# Design review: an antibody Fv against a DUF4440 protein

The starting design was an antibody Fv that sat across an acidic surface of a DUF4440 domain-containing protein from Xaviernesmea. All structures and outcomes here were predicted by computation, and none was measured.

Target: MVALRAASAAPVQDLDHLRLLEERLHQPAIRANAEAVAALLAEDFVEIGSSGRVYQRDEIIAAMADEATMRPRAPVEAWDYQLRALAPGEAQLLYRTGERIDGALSKIRLRSSLWGWIDGRWQMRFHQGTPEACHGER

Starting design: VH: QVQLQQSGPELVKPGASVKISCKASGYTFTRSYMSWVKQRPGEGPEWIGRINPGVGLTSSTGKFKDKATLTADKSSNTAYIHLSSLTSEDSAVYFCARRKLDRGFLYWGQGTTLTVSS VL: DIQMTQSPASLSASVGEAVTITCRLSENVSSFLAWYQQKQGKSPQLLVYRGSNLLEGVPSRFSGSGSGTQFSLKINSLQPEDFGTYYCQHFYGAPYTFGGGTKLEIK

Backbone model:
Amino acid sequence: MVALRAASAAPVQDLDHLRLLEERLHQPAIRANAEAVAALLAEDFVEIGSSGRVYQRDEIIAAMADEATMRPRAPVEAWDYQLRALAPGEAQLLYRTGERIDGALSKIRLRSSLWGWIDGRWQMRFHQGTPEACHGER
Amino acid sequence: QVQLQQSGPELVKPGASVKISCKASGYTFTRSYMSWVKQRPGEGPEWIGRINPGVGLTSSTGKFKDKATLTADKSSNTAYIHLSSLTSEDSAVYFCARRKLDRGFLYWGQGTTLTVSS
Amino acid sequence: DIQMTQSPASLSASVGEAVTITCRLSENVSSFLAWYQQKQGKSPQLLVYRGSNLLEGVPSRFSGSGSGTQFSLKINSLQPEDFGTYYCQHFYGAPYTFGGGTKLEIK
């Protein structure tokens, strides 16, 4: 496994770069473009959605394309990004998202994404969104 | 170099079961789907289903839901298709095939001929 | 399931001629369609991926075109080694349906 230690194989994990790639998947225009979405997802991509449903790569590509036939989503705001460098060519992003509706931030989700350096580019291998804990009870 | 090596031909009686293997090498077995494809003589290929060996998730067509069970053994890098309650309609060549992103099935096993005969 | 209609079902042509095979789909698959060649007794071999991309090592006389619900495979200047059966297949979500095939015979 010399390739795992080769200096030319994987770039240093860069929070700003990975955040940029992550946020492309938040953009309605990108989500509507099946080829653009496919380029960001690894072969073995798996997502656990906030509803608890498990999606495989093809299902996510198709689901995002179906959004284009629906009413536009409220813009997604994302903040509190943290990068965990797990291994050469492997990184985890942790962050929060929310939707601003009538000036109020709602539908807060805690997000975890795993990115791998595969075939000369970063590709997402895993994504999970979890609804935030109930307010006022804590 | 990616290779998919399948088990040899099978001659079985109606009502029996059979398990066909596909041993993978040249790539990380647990990071790619493995698909199975059926092809009857004189007919086009028919996709049966796939398995993600890393997490054990499978999907298959409704036609094969009760006919085929897909499994994988990570320790031997081997995928399997188990076919049950065999009839003459199950006589076919069965291929394992590996998808390479959105390029379709770039890598194929050599095929395993199954003959169901009384 | 996405239905796929491949035409013609069979085709005879002379060496040096150009032929075109078409694949029509019941649903839009964007560019997620591949073309395969299959020789008798062998597994299918990928020729064209994502509608129009020629796999490395495939002769340049092969070309793919189309998107959405209609795709074509063209072979210019047909050679003796090009006979066999050709299949289209989509990858826009399971199940990954194949076309019925086009058997190409050399006159």

HC and LC mark the binder's heavy and light chains, each numbered sequentially; residues without either label belong to the target.

HC Ser32, HC Arg98, HC Lys100 and HC Leu101 converged on Glu43, in a target loop. On a target helix, HC Asp102 paired with Arg57, while HC Arg50 and LC Tyr96 held Asp58. LC Ser31 and LC Phe32 met the helix carrying Glu35. Each step mutated the reference, meaning the best design so far.

## Step 1: HC p.Tyr33Ser, HC p.Leu101Gly, LC p.Val29Ile

HC Tyr33, in CDR-H1, lay against Gln56 and hydrogen-bonded to it. HC Leu101, in CDR-H3, held Glu43 through packing and a backbone hydrogen bond. LC Val29 had no lasting contact.

In silico, affinity was about level with the reference, which was kept. The Gln56 contacts from that position disappeared, as did the salt bridge from HC Lys100 to Glu43. HC Gly101 retained the backbone bond, suggesting that the leucine side chain was dispensable.

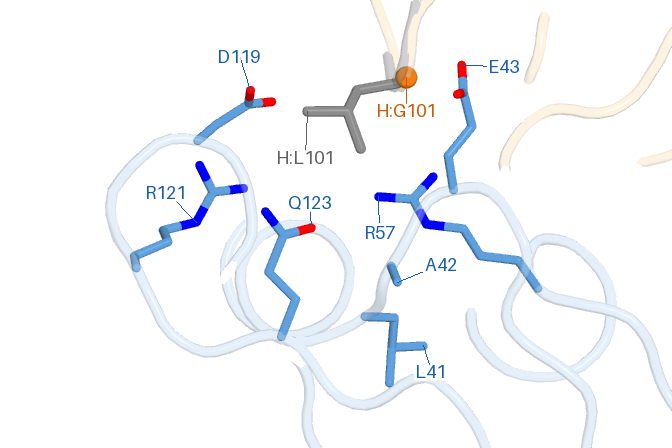
HC p.Leu101Gly near Glu43 and Arg57, with the old side chain gray, the new residue orange and target residues blue. Dashes in these pictures mark polar contacts in a single prediction; the text counts only contacts that most of the models share.

## Step 2: HC p.Asn52Lys, HC p.Lys100Tyr, HC p.Leu101His

HC Asn52, in CDR-H2, grazed Asp44 and Val46. HC Lys100 formed salt bridges with Glu43 and Asp119, and HC Leu101 also held Glu43.

These mutations probably impaired binding severely. No reliable pose emerged, perhaps because two rings crowded Glu43 while removing a positive partner.

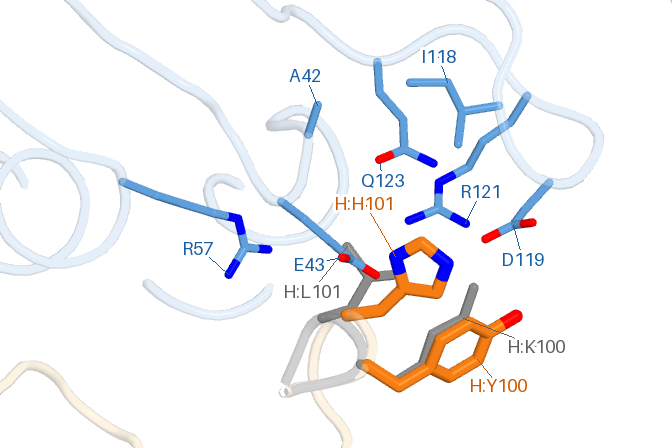
HC p.Leu101His and HC p.Lys100Tyr, overlaid on the reference pose near Glu43 and Asp119.

## Step 3: HC p.Lys100Arg, HC p.Leu101Lys, LC p.Phe91Tyr

The same two CDR-H3 partners of Glu43 changed, along with LC Phe91, which had no regular contact.

The variant was predicted to be much the weaker binder and could not be placed with confidence. Extra positive charge near Glu43 was apparently not enough.

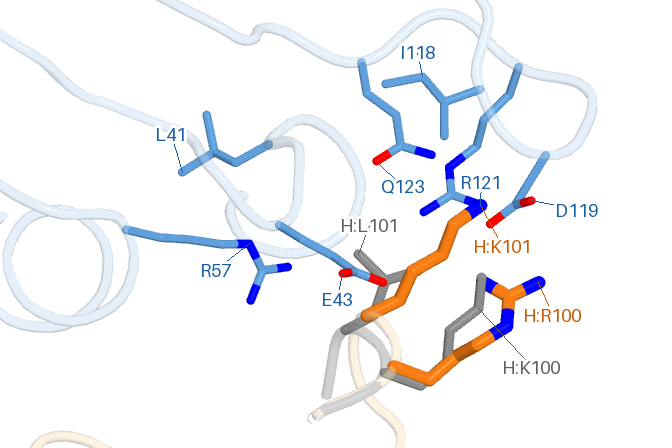
HC p.Leu101Lys and HC p.Lys100Arg, overlaid on the reference pose near Glu43 and Asp119.

## Step 4: HC p.Arg99Gly, LC p.Ser30Thr, LC p.Phe32Tyr

HC Arg99 sat near the like-charged Arg57. In CDR-L1, LC Ser30 brushed Ala34 and Glu35, while LC Phe32 rested against both and Ile61.

Scoring suggested far poorer binding, with no dependable pose. Any relief of repulsion may have been outweighed by a looser CDR-H3 or an awkward tyrosine hydroxyl.

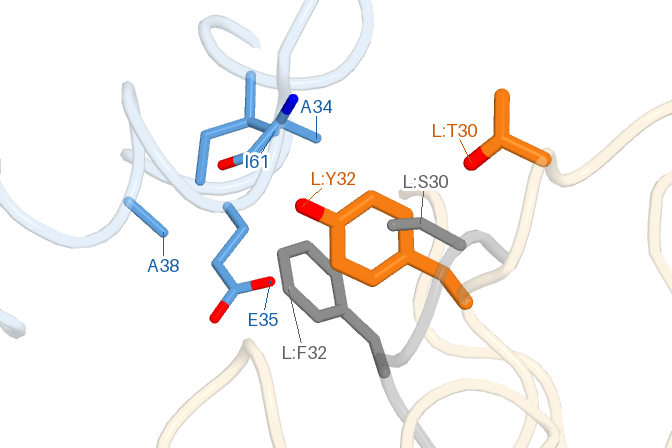
LC p.Phe32Tyr and LC p.Ser30Thr beside Ala34, Glu35 and Ile61.

## Step 5: HC p.Arg31Gln, HC p.Tyr33Ala, HC p.Asn52Leu

HC Arg31 paired with Glu90 and leaned on Arg125 despite their shared charge. HC Tyr33 held Gln56, and HC Asn52 skimmed Asp44 and Val46.

The computed call was greatly weakened binding. The pose was unresolved, but losing both a salt bridge and aromatic packing on the target's strands was a plausible cause.

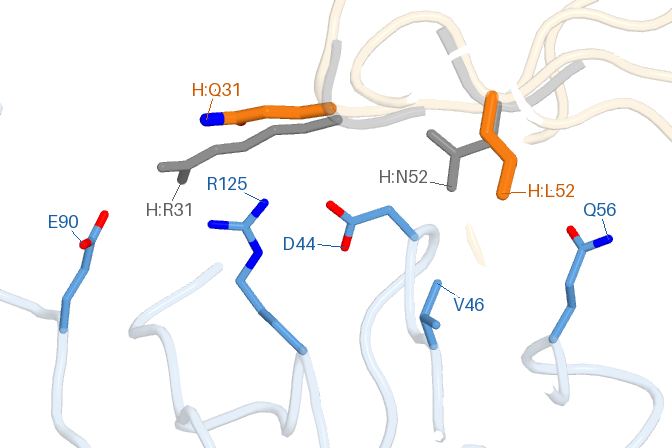
HC p.Arg31Gln and HC p.Asn52Leu, overlaid on the reference pose near Asp44, Glu90 and Arg125.

## Step 6: HC p.Leu101Tyr, HC p.Asp102Ile, LC p.Phe32Arg

HC Leu101 touched Glu43, HC Asp102 paired with Arg57, and LC Phe32 covered Ala34, Glu35 and Ile61.

By the model's reckoning, this was a far weaker binder, without a settled pose. Isoleucine cannot form a salt bridge, and arginine probably suited the partly nonpolar helical patch poorly.

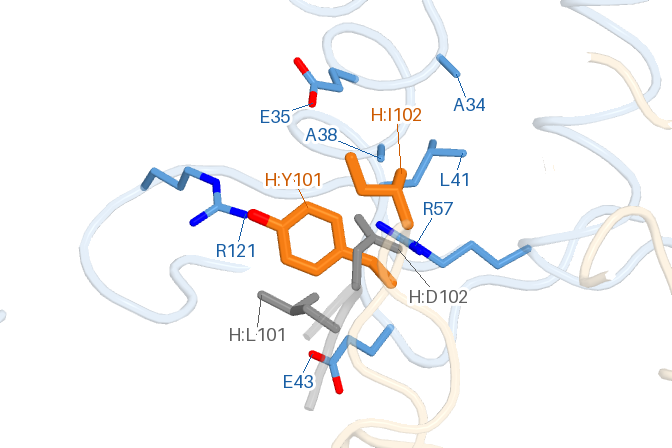
HC p.Leu101Tyr and HC p.Asp102Ile near Glu43 and Arg57.

## Step 7: HC p.Ser59Gly, HC p.Leu101Thr, LC p.Phe32Trp

HC Ser59 just reached Gln56, HC Leu101 lay on Glu43, and LC Phe32 occupied the Ala34 patch.

In silico, affinity fell sharply, and no convincing placement was found. Tryptophan may have been too bulky, or branched threonine may have disturbed the backbone facing Glu43.

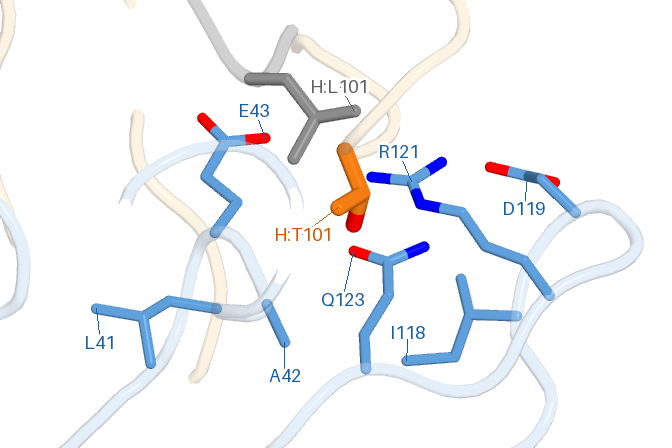
HC p.Leu101Thr near Leu41, Ala42 and Glu43.

## Step 8: HC p.Arg99Lys, LC p.Arg50Lys, LC p.Tyr92Asp

HC Arg99 neighbored Arg57, LC Arg50 had no stable contact, and LC Tyr92, in CDR-L3, grazed Ala34, Ala62 and Ala65.

The combination probably harmed binding greatly. Its pose was uncertain, though an aspartate facing alanines on an acidic surface could have been costly.

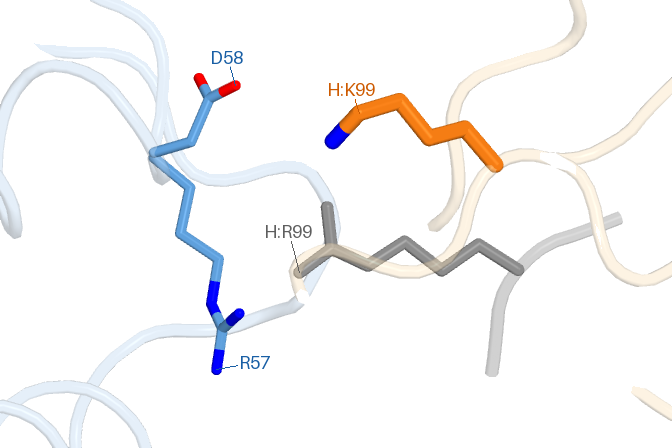
HC p.Arg99Lys beside Arg57 and Asp58.

## Step 9: HC p.Leu101Gly, HC p.Asp102Gly, LC p.Tyr92Thr

HC Leu101 and HC Asp102 engaged Glu43 and Arg57 respectively, while LC Tyr92 skirted the target's alanines.

The variant was modelled as a much weaker binder, lacking a trustworthy pose. Because step 1 tolerated HC Gly101, likelier causes were the missing Arg57 partner, the flexibility of adjacent glycines or the lost tyrosine.

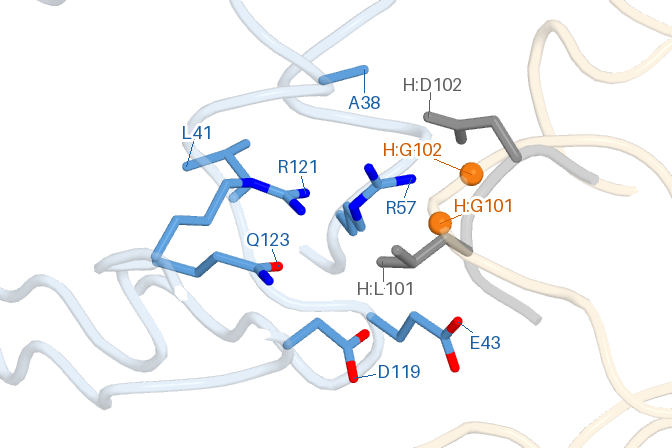
HC p.Leu101Gly and HC p.Asp102Gly near Glu43 and Arg57.

## Step 10: HC p.Asn52Arg, LC p.Arg50Asn, LC p.Tyr96Asn

HC Asn52 lightly touched Asp44 and Val46, LC Arg50 had no steady partner, and LC Tyr96 hydrogen-bonded to Asp58.

Scoring pointed to far poorer binding and left the pose undetermined. Asparagine was perhaps too short to reach Asp58, or arginine too large to fit beside Val46.

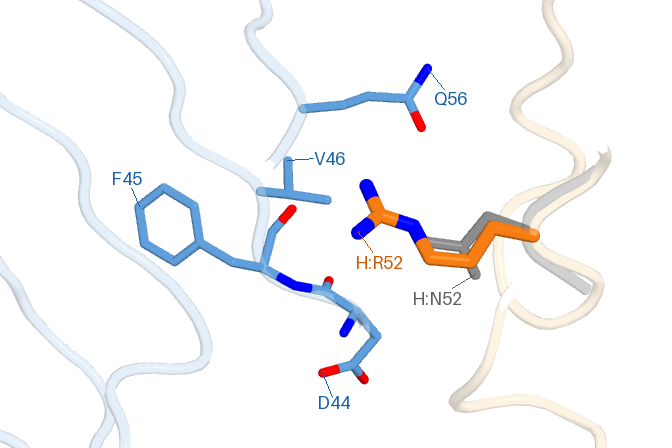
HC p.Asn52Arg, overlaid on the reference pose near Asp44 and Val46.

## Step 11: HC p.Arg98Tyr, HC p.Lys100Arg, HC p.Asp102Pro

All three CDR-H3 residues formed salt bridges: HC Arg98 with Glu43, HC Lys100 with Glu43 and Asp119, and HC Asp102 with Arg57.

The predicted call was weakened binding. The Fv adopted a different pose in which none of the new residues held a contact, suggesting that these bridges had helped orient it.

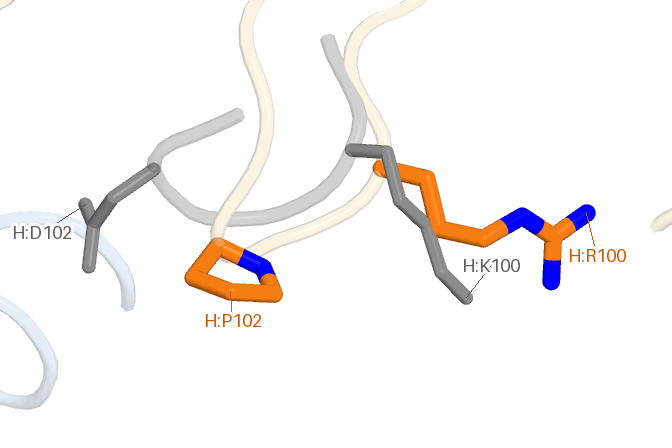
HC p.Lys100Arg and HC p.Asp102Pro, with the reference overlaid on the variant's pose.

## Step 12: HC p.Asn52Tyr, HC p.Leu57Tyr, HC p.Asp102Glu

In CDR-H2, HC Asn52 bordered Asp44 and Val46, and HC Leu57 rested on Gln56. HC Asp102 paired with Arg57.

The model judged this a far weaker binder and offered no firm pose. Since charge was preserved, added bulk seemed the likelier problem.

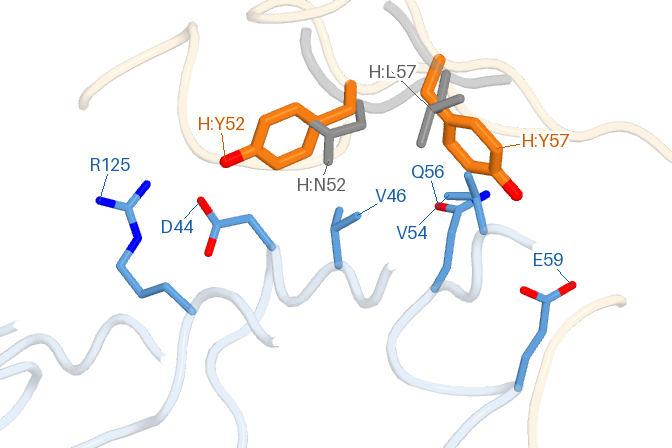
HC p.Leu57Tyr and HC p.Asn52Tyr, overlaid on the reference pose near Val46, Val54 and Gln56.

## Step 13: HC p.Tyr33Val, HC p.Leu101Gly, LC p.Leu55Ala

HC Tyr33 held Gln56 and HC Leu101 held Glu43. LC Leu55, in CDR-L2, made no persistent contact.

In silico, affinity improved, and all three mutations entered the reference. HC Val33 brushed Glu43 and Asp44, and HC Gly101 kept its backbone bond. HC Arg50 gained a hydrogen bond to Gln56 and HC Asn52 one to the Asp44 backbone, although HC Lys100 lost its bridge to Glu43.

Valine may have let CDR-H2 settle closer. Step 1 had also removed the ring and introduced this glycine without benefit, so valine's nonpolar shape or the differing LC mutations probably mattered.

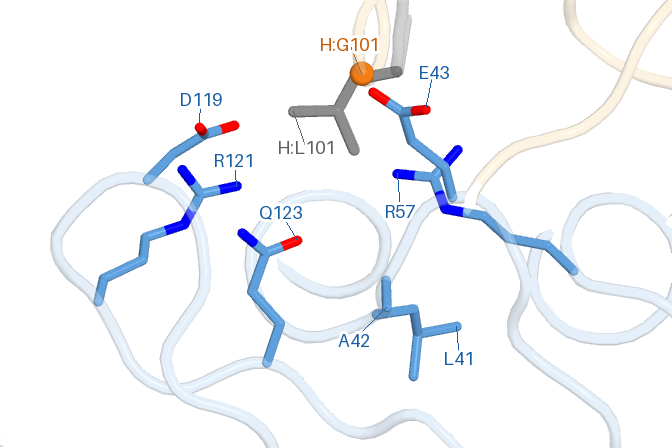
HC p.Leu101Gly near Glu43, Arg57 and Asp119.

## Step 14: HC p.Arg50Gly, LC p.Ser31Ala, LC p.Phe32Tyr

In the new reference, HC Arg50 engaged Gln56 and Asp58, LC Ser31 hydrogen-bonded to Glu35, and LC Phe32 lay across Ala34, Glu35 and Ala38.

These mutations probably impaired binding severely and were dropped. No credible pose formed, plausibly because both chains lost polar contacts. The tyrosine, shared with step 4, may also have contributed.

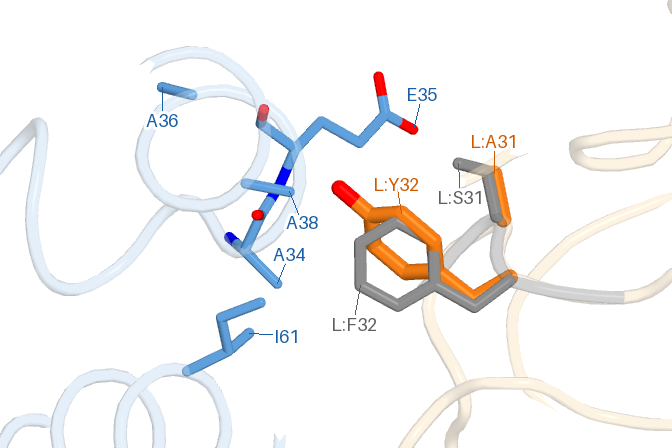
LC p.Phe32Tyr and LC p.Ser31Ala, overlaid on the reference pose near Ala34, Glu35 and Ala38.

## Step 15: HC p.Pro53Ala, HC p.Arg103Tyr, LC p.Pro95His

The original residues, in CDR-H2, CDR-H3 and CDR-L3 respectively, had no consistent target contacts.

The variant was predicted to be the stronger binder and became the reference. The new residues made no steady contacts either, but others shifted. HC Arg99 replaced HC Arg50 as the salt-bridge partner of Asp58, LC Gly93 bonded backbone to backbone with Asp58, and LC Ala94 settled against Glu59. HC Lys100 lost its Asp119 bridge, and LC Ser31 its packing against Glu35. Removing prolines may have let the loops reshape, although no mutation could be credited alone.

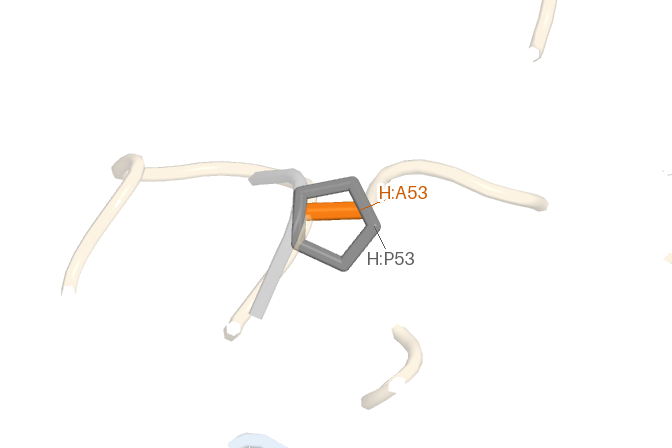
HC p.Pro53Ala, with no target residue close enough to draw.

## The resulting design

The best design combined the mutations of steps 13 and 15. It had a confidently modelled interface and was predicted to bind far better than the start.

Final design: VH: QVQLQQSGPELVKPGASVKISCKASGYTFTRSVMSWVKQRPGEGPEWIGRINAGVGLTSSTGKFKDKATLTADKSSNTAYIHLSSLTSEDSAVYFCARRKGDYGFLYWGQGTTLTVSS VL: DIQMTQSPASLSASVGEAVTITCRLSENVSSFLAWYQQKQGKSPQLLVYRGSNLAEGVPSRFSGSGSGTQFSLKINSLQPEDFGTYYCQHFYGAHYTFGGGTKLEIK

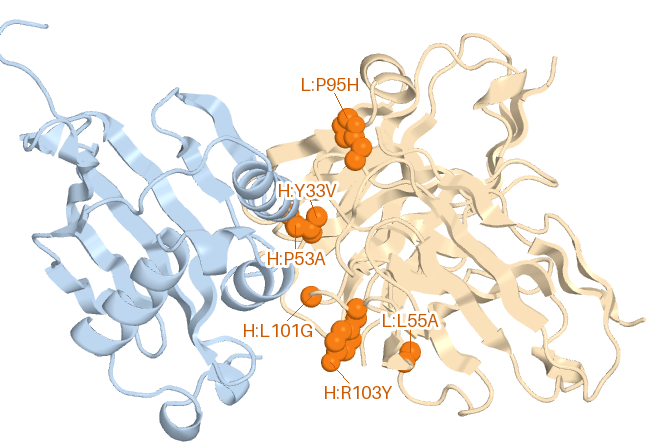
The final complex, with the target pale blue, the binder pale orange and changed side chains as orange spheres.

## What this target wants from a binder

The predictions favored positive and hydrogen-bonding partners for the target's acids. Glu43 took HC Arg98, HC Ser32 and the HC Gly101 backbone, while Asp58 took HC Arg99, LC Tyr96 and the LC Gly93 backbone. HC Arg31 served Glu90, LC Ser31 served Glu35, and compact HC Asn52 reached the Asp44 backbone. The basic Arg57 was matched by a short acid, HC Asp102. Packing came from LC Phe32 at Ala34 and Ala38, LC Tyr92 at Ala62, LC Ala94 at Glu59, and HC Leu57 at Val46 and Val54.

The predictions disfavored every variant that enlarged HC Asn52 or replaced HC Arg99, HC Asp102 or LC Phe32. The same held for HC Lys100, even though its bridges eventually disappeared. Since mutations always came in groups, these are cautions rather than isolated effects. Overall, the predictions favored keeping those residues, using valine and glycine at HC positions 33 and 101, and adjusting nearby loop positions that made no direct contact.